Side-chain replacements in a nanobody against a SnoaL-like protein

The target was a SnoaL-like domain-containing protein from Actinomycetes.

Target sequence: MSLTYQQQYVLDGLAGRAAILNLDARHNRLYSDGDLVGWITTFRHSGATYVRSGESFNDLRTAFDGGGGLRLVTVDHEIVVDGVDATQKCVALLLRDNQLQASGTFTDRLVYERGGWYFTSRALEWDHATRESALSV

Starting nanobody, numbered sequentially along the chain: QVQLVESGGGLVQAGGSLRLSCAASGSIISDDIMGWYRQAPGKQRELVAAILSSGQTHYADSVKGRFTISRDNAKNTVYLQMNSLKPGDTAVYYCNLLDWDEDNFDAYWGQGTQVTVSS

The two are predicted to dock like this:
Amino acid sequence: MSLTYQQQYVLDGLAGRAAILNLDARHNRLYSDGDLVGWITTFRHSGATYVRSGESFNDLRTAFDGGGGLRLVTVDHEIVVDGVDATQKCVALLLRDNQLQASGTFTDRLVYERGGWYFTSRALEWDHATRESALSV
Amino acid sequence: QVQLVESGGGLVQAGGSLRLSCAASGSIISDDIMGWYRQAPGKQRELVAAILSSGQTHYADSVKGRFTISRDNAKNTVYLQMNSLKPGDTAVYYCNLLDWDEDNFDAYWGQGTQVTVSS
């Protein structure tokens, strides 16, 4: 069956959104599992950046702060797919022992390459934290 | 191209110890991450431990205090010392390498080695 260019563009966009949601789920699981190696592979293999509360990380190996009983959940994913590029904004929730530690926002850019979607940048801004998550330890 | 060869798996009684080895051939190791994953039947593959070329280590909570990862950069070899083994540690253990080429990386996996912890 042959699709028009416009029909294929729409279908690619829908497939892209579905794949990006699965990438989000995988990222969050790997973060929560303390899987540094897996977490890095959710990012583009070249030139990806991570920003957390104003601090920029160009070396993802130094950016990872997952595991340790933390659970990352994202919700309210607003995704715009345009060809092989995408942007996302979503709410981030960080829990420990089922208690909310922080809430904030991811602002993301993504690319489709090497047969999959990858983050090229993720910027996390924590808007609210519990008293416990504000401890310096 | 990089090949990873695991060894040291086997059958051991609960409370026992095993030492896994993974030799990497053909890799550039100055800026890499090597590690061990495991997969039990019906479960997803999970990180056990990872070690950066700097020597910095990361462990899954379930193995902290029992397992120790180390590496010999001259031999391109990573080791996993597994003490106080429990039946829940039964799995196929896979070696992994993230190999940096400037600001890019490639991922490599071994074929796996079976660890079985009885009773």
């Amino acid at each position: 069956m042959s699709l028009t260019y416009q029909q294929q563009y729409v279908l690619d966009g829908l497939a892209g959104r579905a794949a990006i949601l699965n990438l989000d789920a995988r990222h969050n699981r790997l973060y929560s599992d303390g899987d540094l190696v897996g977490w890095i592979t959710t990012f583009r293999h070249s030139g990806a950046t991570y920003v957390r509360s104003g601090e920029s990380f160009n070396d993802l190996r130094t950016a990872f702060d997952g595991g340790g009983g933390l659970r990352l959940v994202t919700v309210d994913h607003e995704i715009v797919v345009d060809g092989v590029d995408a942007t996302q904004k979503c709410v981030a929730l960080l829990l420990r022992d089922n208690q909310l530690q922080a809430s904030g926002t991811f602002t993301d850019r993504l690319v489709y390459e090497r047969g999959g979607w990858y983050f090229t940048s993720r910027a996390l801004e924590w808007d609210h934290a519990t008293r416990e998550s504000a401890l310096s330890v | 191209q990089v090949q990873l060869v695991e060894s040291g798996g086997g059958l051991v009684q609960a409370g026992g110890s095993l030492r896994l080895s993974c030799a990497a051939s053909g890799s550039i190791i100055s800026d890499d991450i090597m590690g061990w994953y495991r997969q039990a039947p019906g479960k997803q593959r999970e990180l056990v431990a990872a070690i950066l070329s700097s020597g910095q280590t990361h462990y899954a909570d379930s193995v902290k205090g029992r397992f120790t990862i180390s590496r010999d950069n001259a031999k391109n070899t990573v080791y996993l010392q597994m003490n106080s083994l429990k039946p829940g540690d039964t799995a196929v253990y896979y070696c992994n390498l993230l190999d940096w080429d400037e600001d890019n990386f490639d991922a490599y996996w071994g074929q796996g080695t079976q660890v079985t912890v009885s009773s």

The structures and binding effects described here are all model predictions, and experiments might show something different.

Trial 1. The predicted binding outlook for L98I+W100Q+F105T was likely negative. These replacements, all in the binder's CDR3 loop, reshaped a leucine and exchanged two aromatic rings for smaller polar groups. Neither the starting design nor the variant could be placed reliably on the target, so contacts could not explain the result. The starting design remained the incumbent, the best design so far.

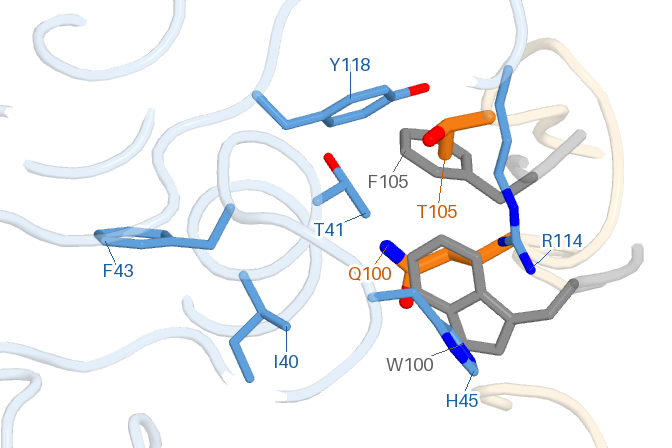
F105T and W100Q near target I40, T41, H45 and Y118, with the old binder overlaid on the new pose, old side chains in gray, new ones in orange and target residues in blue. Here and below, any dashes link polar atoms that lie close in one sampled model; some don't hold up in repeat predictions, and the text doesn't count them.

Trial 2. Given A50K+L98M, predicted binding to the target dropped. A long, positively charged lysine replaced a small alanine in CDR2, and a flexible methionine replaced the CDR3 leucine. The binding geometry was still uncertain, and neither replacement could be blamed separately. Both were discarded.

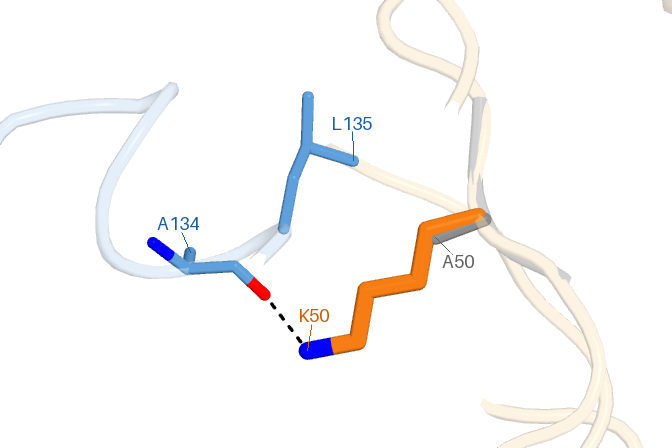
A50K near target A134 and L135, with the old binder overlaid on the new pose.

Trial 3. For variant L52E+L98D+N104L, computed affinity decreased relative to the incumbent. Two binder leucines, in CDR2 and CDR3, became acidic, while a CDR3 asparagine became nonpolar. Carboxylates are costly to remove from water, but without a dependable model of the complex that explanation was only a possibility. The incumbent stood.

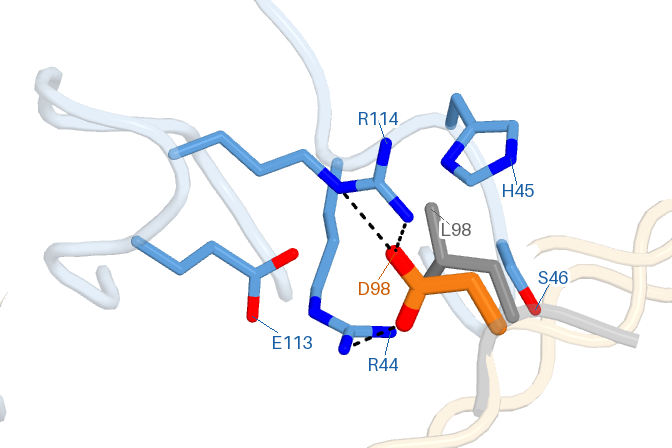
L98D near target R44, H45 and R114, with the old binder superimposed on the new pose.

Trial 4. The modelled outlook for A50Q+W100Q was likely negative. Glutamine added bulk at binder position 50 and removed a broad aromatic surface at 100. W100Q had now appeared in two unfavorable variants, though never alone, and again there were no trustworthy contacts to interpret. Neither replacement was kept.

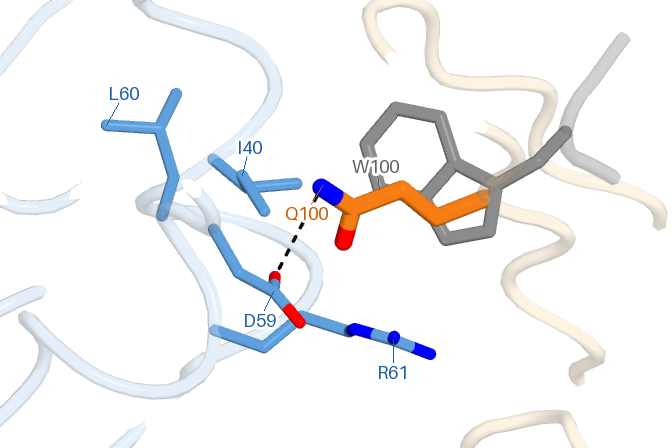
W100Q with target I40, D59, L60 and R61.

Trial 5. With L98F+F105H, predicted binding stayed about level. CDR3 gained a ring at 98 and took a smaller, more polar ring at 105. The binder's placement remained unresolved, leaving it unclear whether both replacements were harmless or their effects cancelled. The starting design was retained.

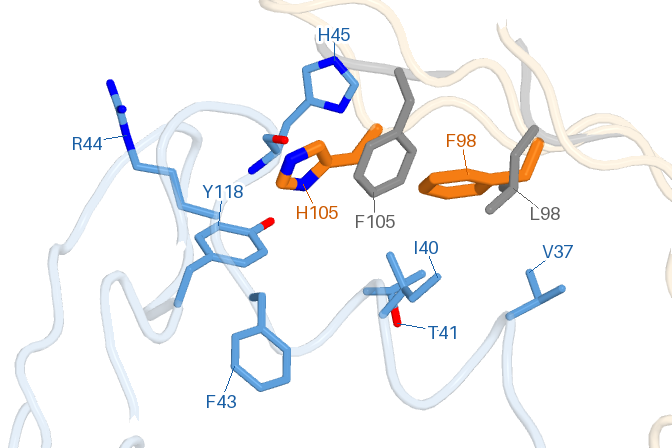
F105H and L98F near target V37, T41, H45 and Y118, with the old binder overlaid on the new pose.

Trial 6. For variant L52F, predicted affinity increased relative to the incumbent. A well-defined complex emerged, in which the new CDR2 phenylalanine rested against target L36 and R61. A ring can pack against both a leucine and the long side chain of an arginine, which may have helped settle the binder into one orientation. L52F was carried forward.

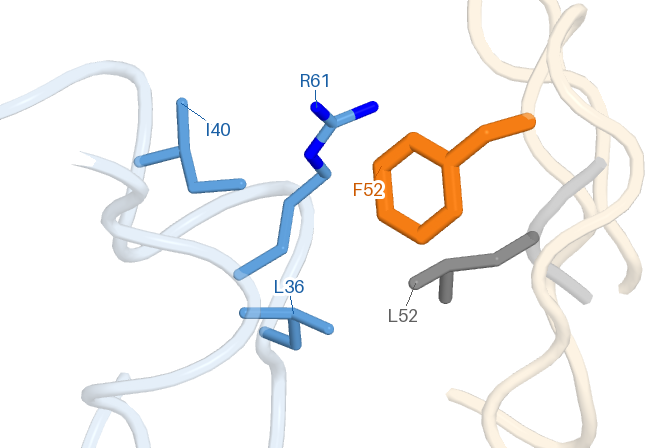
L52F with target L36, I40 and R61.

Trial 7. The computed binding outlook for D101E was likely negative. In CDR3, D101 had only grazed target H45, and the longer glutamate found no lasting partner. Binder D103 gained packing against target N58, and binder N104 a hydrogen bond to the backbone of target G47, but binder F52 and H58 lost their packing against target R61 and L36, respectively. Lengthening one side chain thus appeared to shift the interface at the expense of CDR2. The aspartate stayed.

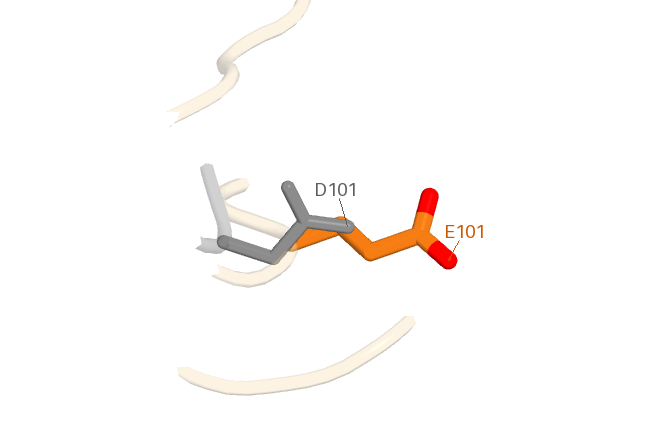
D101E, with the old binder overlaid on the new pose and no target residue near enough to draw.

Trial 8. Given N96T, modelled binding was essentially unchanged. At the base of CDR3, asparagine and threonine alike made only glancing contact with target V37. Exchanging small polar residues at so marginal a contact plausibly mattered little, and the incumbent kept N96.

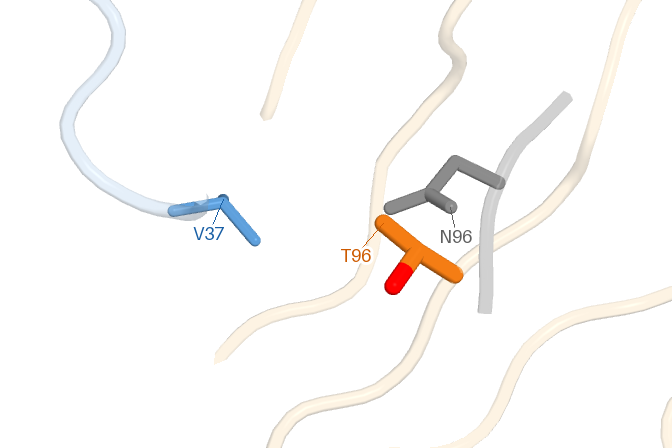
N96T beside target V37.

Trial 9. For variant E102D, expected affinity roughly matched the incumbent's. The CDR3 glutamate had brushed target H45, S46 and R114, whereas the shorter aspartate kept the charge but made no consistent contact. Those faint contacts therefore seemed to contribute little. The replacement was not adopted.

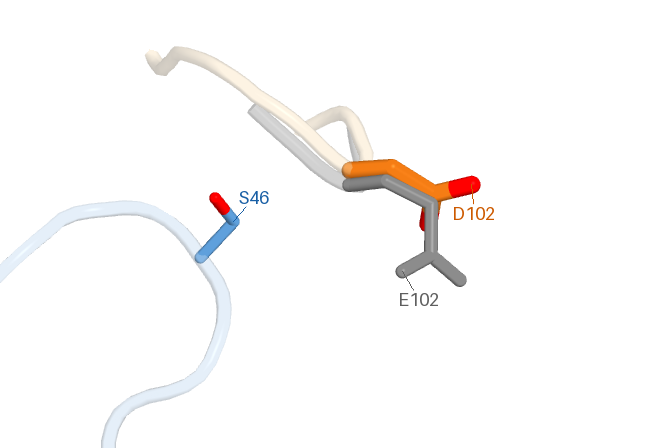
E102D near target S46, with the old binder superimposed on the new pose.

Trial 10. The predicted outlook for F52N+F105Y was strongly negative. Binder F52 had packed against target L36 and R61, and binder F105 against target T41, H45 and Y118. With a small amide at 52 and an added hydroxyl at 105, the binder no longer had a credible placement. Greater polarity at either packing site could have been responsible, and the trial did not separate them. Both phenylalanines stayed.

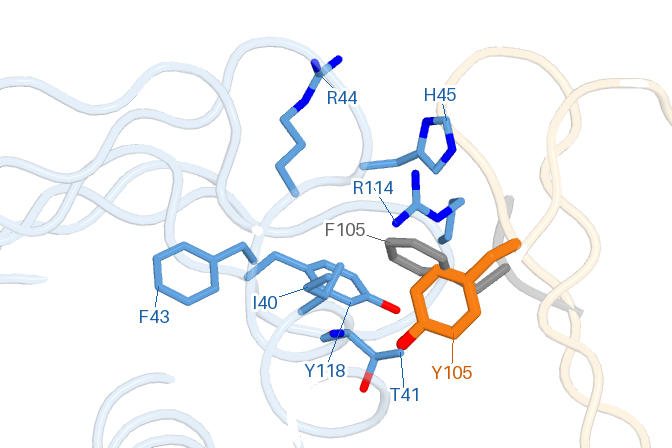
F105Y near target T41, H45 and Y118, with the variant overlaid on the earlier design's pose.

Trial 11. With I33L+D101G+F105I, predicted binding dropped sharply. In the incumbent, I33 of CDR1 had lightly touched target V37 and I40, D101 had skimmed target H45, and F105 had supplied the only firm packing of the three. The variant could not be positioned with confidence. Losing the ring was a plausible cause, although glycine could also have loosened CDR3, and an effect of L33 could not be excluded. All three were discarded.

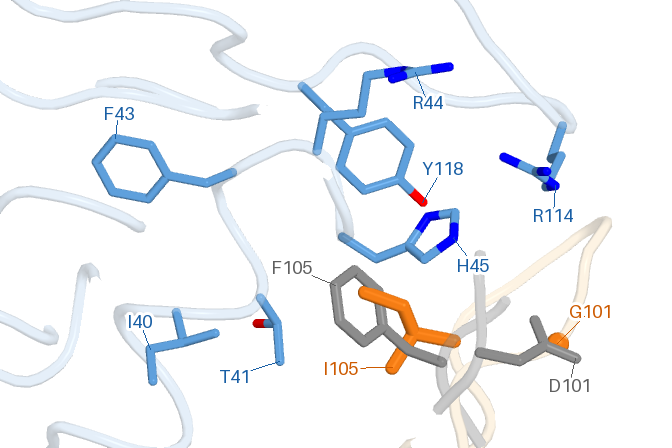
F105I and D101G with target I40, T41, H45, R114 and Y118.

Trial 12. For variant I33L+D103G+N104Q, computed affinity fell far below the incumbent's. The original binder residues had made only slight contacts: I33 with target V37 and I40, D103 with target R114, and N104 with target H45 and R114. These hardly explained why the defined binding mode vanished. This trial and the previous one shared both I33L and a new glycine in CDR3, so altered branching and loop flexibility were both suspects. The incumbent was unchanged.

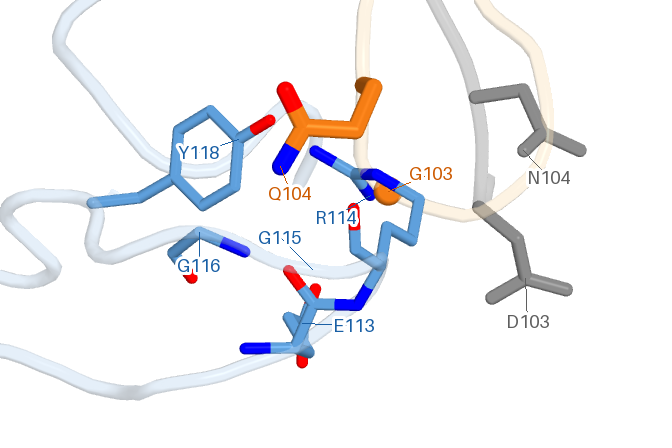
D103G and N104Q near target R114, G115 and Y118, with the variant overlaid on the earlier design's pose.

Trial 13. The modelled binding outlook for F52V was likely neutral. Valine kept the packing against target R61 and gave up that against target L36, so a ring was apparently not essential at this CDR2 position. Nonpolar character alone was not the explanation either, since the original leucine had fared worse than phenylalanine. Side-chain shape probably mattered too. F52 was retained.

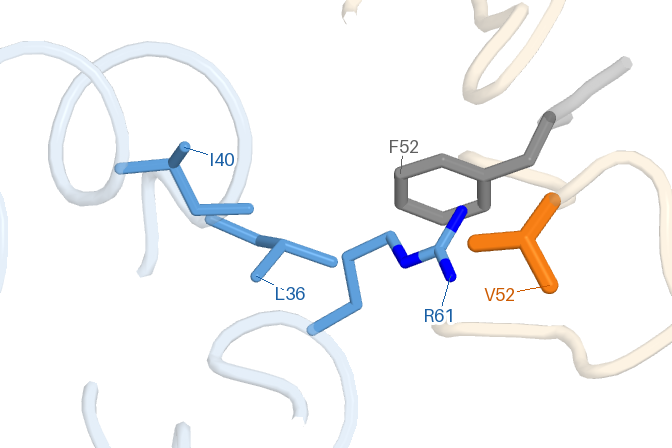
F52V with target L36, I40 and R61.

Trial 14. Given N104I+F105W, predicted binding rose. Binder W105 preserved the phenylalanine's packing against target T41, H45 and Y118, extended it to I40, and formed a hydrogen bond to the backbone of T41. Tryptophan offers a wider ring system and an NH donor, which suited a surface combining side-chain packing with an accessible backbone. Binder I104 only grazed target R114, so the contacts pointed toward W105, although neither replacement was tested alone. Both entered the incumbent.

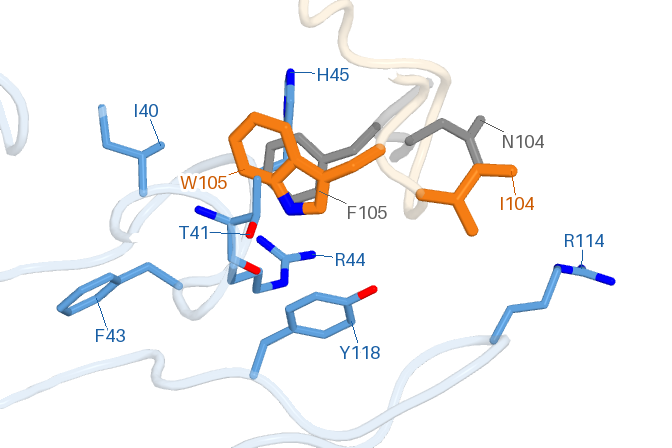
F105W and N104I with target I40, T41, H45, R114 and Y118.

Trial 15. For variant I33M, modelled affinity increased over the incumbent's. Where the CDR1 isoleucine had scarcely reached target V37 and I40, methionine packed against V37. Its longer, unbranched chain probably bridged the gap more easily. Binder L98 lost its own packing against that valine, but the balance was favorable, and M33 was carried forward.

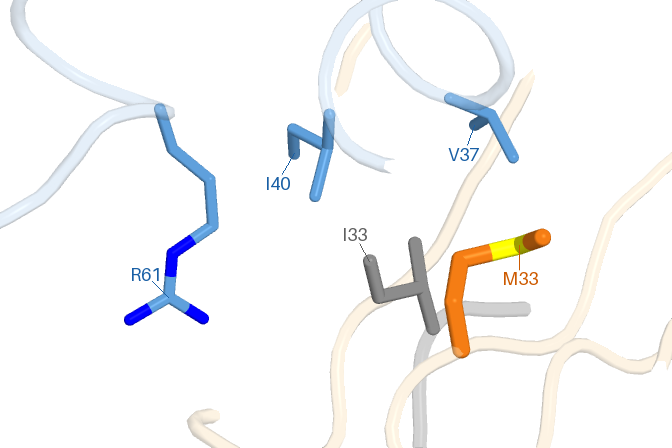
I33M with target V37, I40 and R61.

Trial 16. The computed outlook for S53G+A107F was likely positive. Neither serine nor glycine at CDR2 position 53 held a contact. In CDR3, however, F107 lay against target V37 and T41, where alanine had made no stable contact. Binder W100 also gained packing against target Y118, and the backbone of binder D103 formed hydrogen bonds to target Y118 and to the backbone of target G115. The ring may have filled a vacant space and helped seat the loop, though a contribution from G53 remained possible. Both replacements were kept.

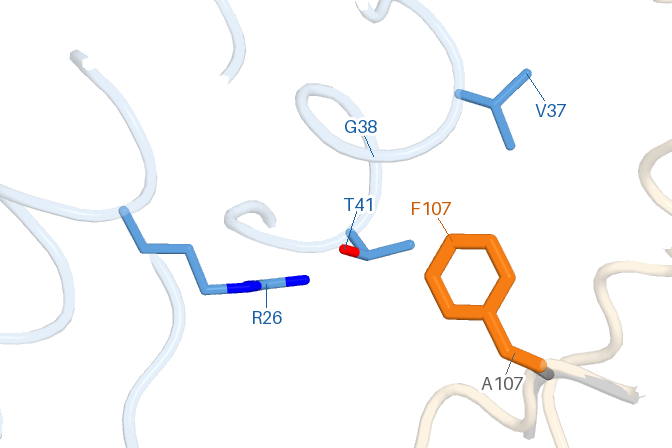
A107F with target R26, V37, G38 and T41.

Trial 17. With G55D+Q56G+H58F, predicted binding rose. Within CDR2, position 55 stayed out of steady contact, G56 gave up the glutamine's packing against target R61, and F58 reached target F64 while keeping the histidine's contact with target L36. Elsewhere, binder M33 gained packing against target L36 and R61, and binder Y37 against target V37. Hydrogen bonds from binder D32 to target H45 and from binder S54 to target R61 disappeared, as did packing between binder F52 and target I40. Better nonpolar packing seemed to outweigh these losses, but no single replacement could be credited. All three were adopted.

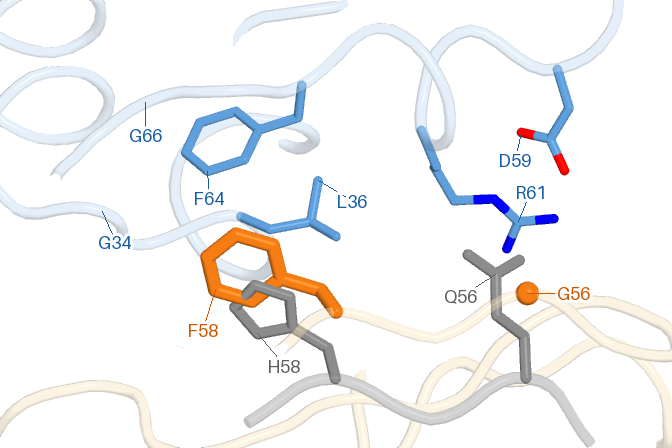
H58F and Q56G with target L36, R61 and F64.

Trial 18. For variant G53P+L98D+F107M, predicted affinity decreased greatly relative to the incumbent. By this stage, binder L98 and F107 both packed against target V37 and T41. D98 instead formed a hydrogen bond to target H45, M107 kept only target T41, and P53, like the glycine, merely brushed target R61. New hydrogen bonds joined binder D103 to target H45 and S46, and the backbone of binder I104 to target H45. Meanwhile, binder M33, F52 and D103 lost packing against target L36, T62 and R114, respectively. The polar gains apparently could not repay the lost packing, though proline might also have strained CDR2. The variant was discarded.

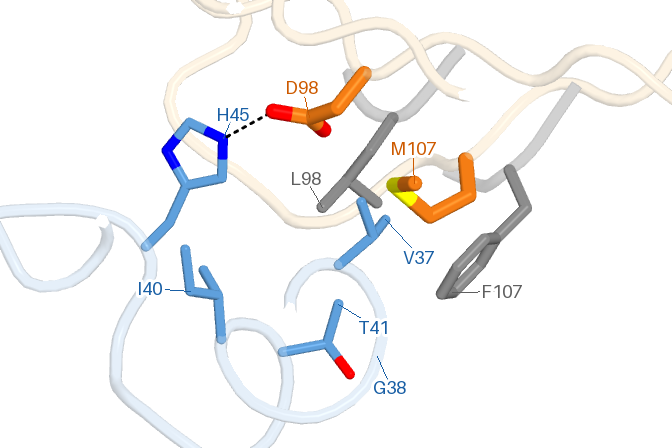
F107M and L98D with target V37, T41 and H45.

The best design overall was the incumbent from trial 17, which carried I33M+L52F+S53G+G55D+Q56G+H58F+N104I+F105W+A107F. It was predicted to bind far better than the starting nanobody, through a confidently modelled interface.

Final sequence: QVQLVESGGGLVQAGGSLRLSCAASGSIISDDMMGWYRQAPGKQRELVAAIFGSDGTFYADSVKGRFTISRDNAKNTVYLQMNSLKPGDTAVYYCNLLDWDEDIWDFYWGQGTQVTVSS

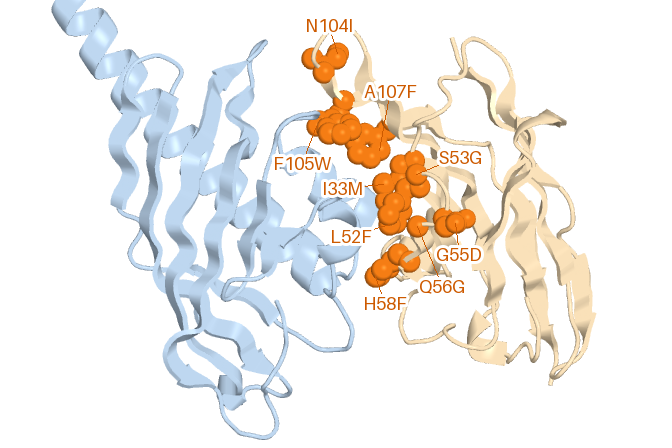
The whole final complex, with the target in pale blue, the binder in pale orange and side chains that differ from the start as orange spheres.

What the predictions favored above all was nonpolar coverage of the target's helical residues L36, V37, I40, T41 and R61. On the binder, this meant a long, flexible methionine at 33, leucine at 98 and phenylalanine at 107 around target V37, and phenylalanine at 58 against target L36 and F64. Binder position 52, beside target R61, did best with phenylalanine or, when tested, valine. The binder's framework also took part: Y37 and L47 packed against target D35 and V37, with Y37 adding a hydrogen bond to D35.

Around target H45 and Y118, the predictions favored a large aromatic side chain able to donate a hydrogen bond. In the final model, binder W105 packed against target I40, T41, H45 and Y118 and hydrogen-bonded to the backbone of target T41 and F43. It was supported by binder W100 against target H45 and binder D103 against target R114.

The predictions disfavored lengthening binder D101 to glutamate. They also went against variants with acidic or small polar residues at binder positions 52 or 98, nonaromatic residues at 100 or 105, or leucine at 33 together with a new CDR3 glycine, although each of these warnings came from combined replacements. In general, they favored preserving close nonpolar packing over adding hydrogen bonds at its expense.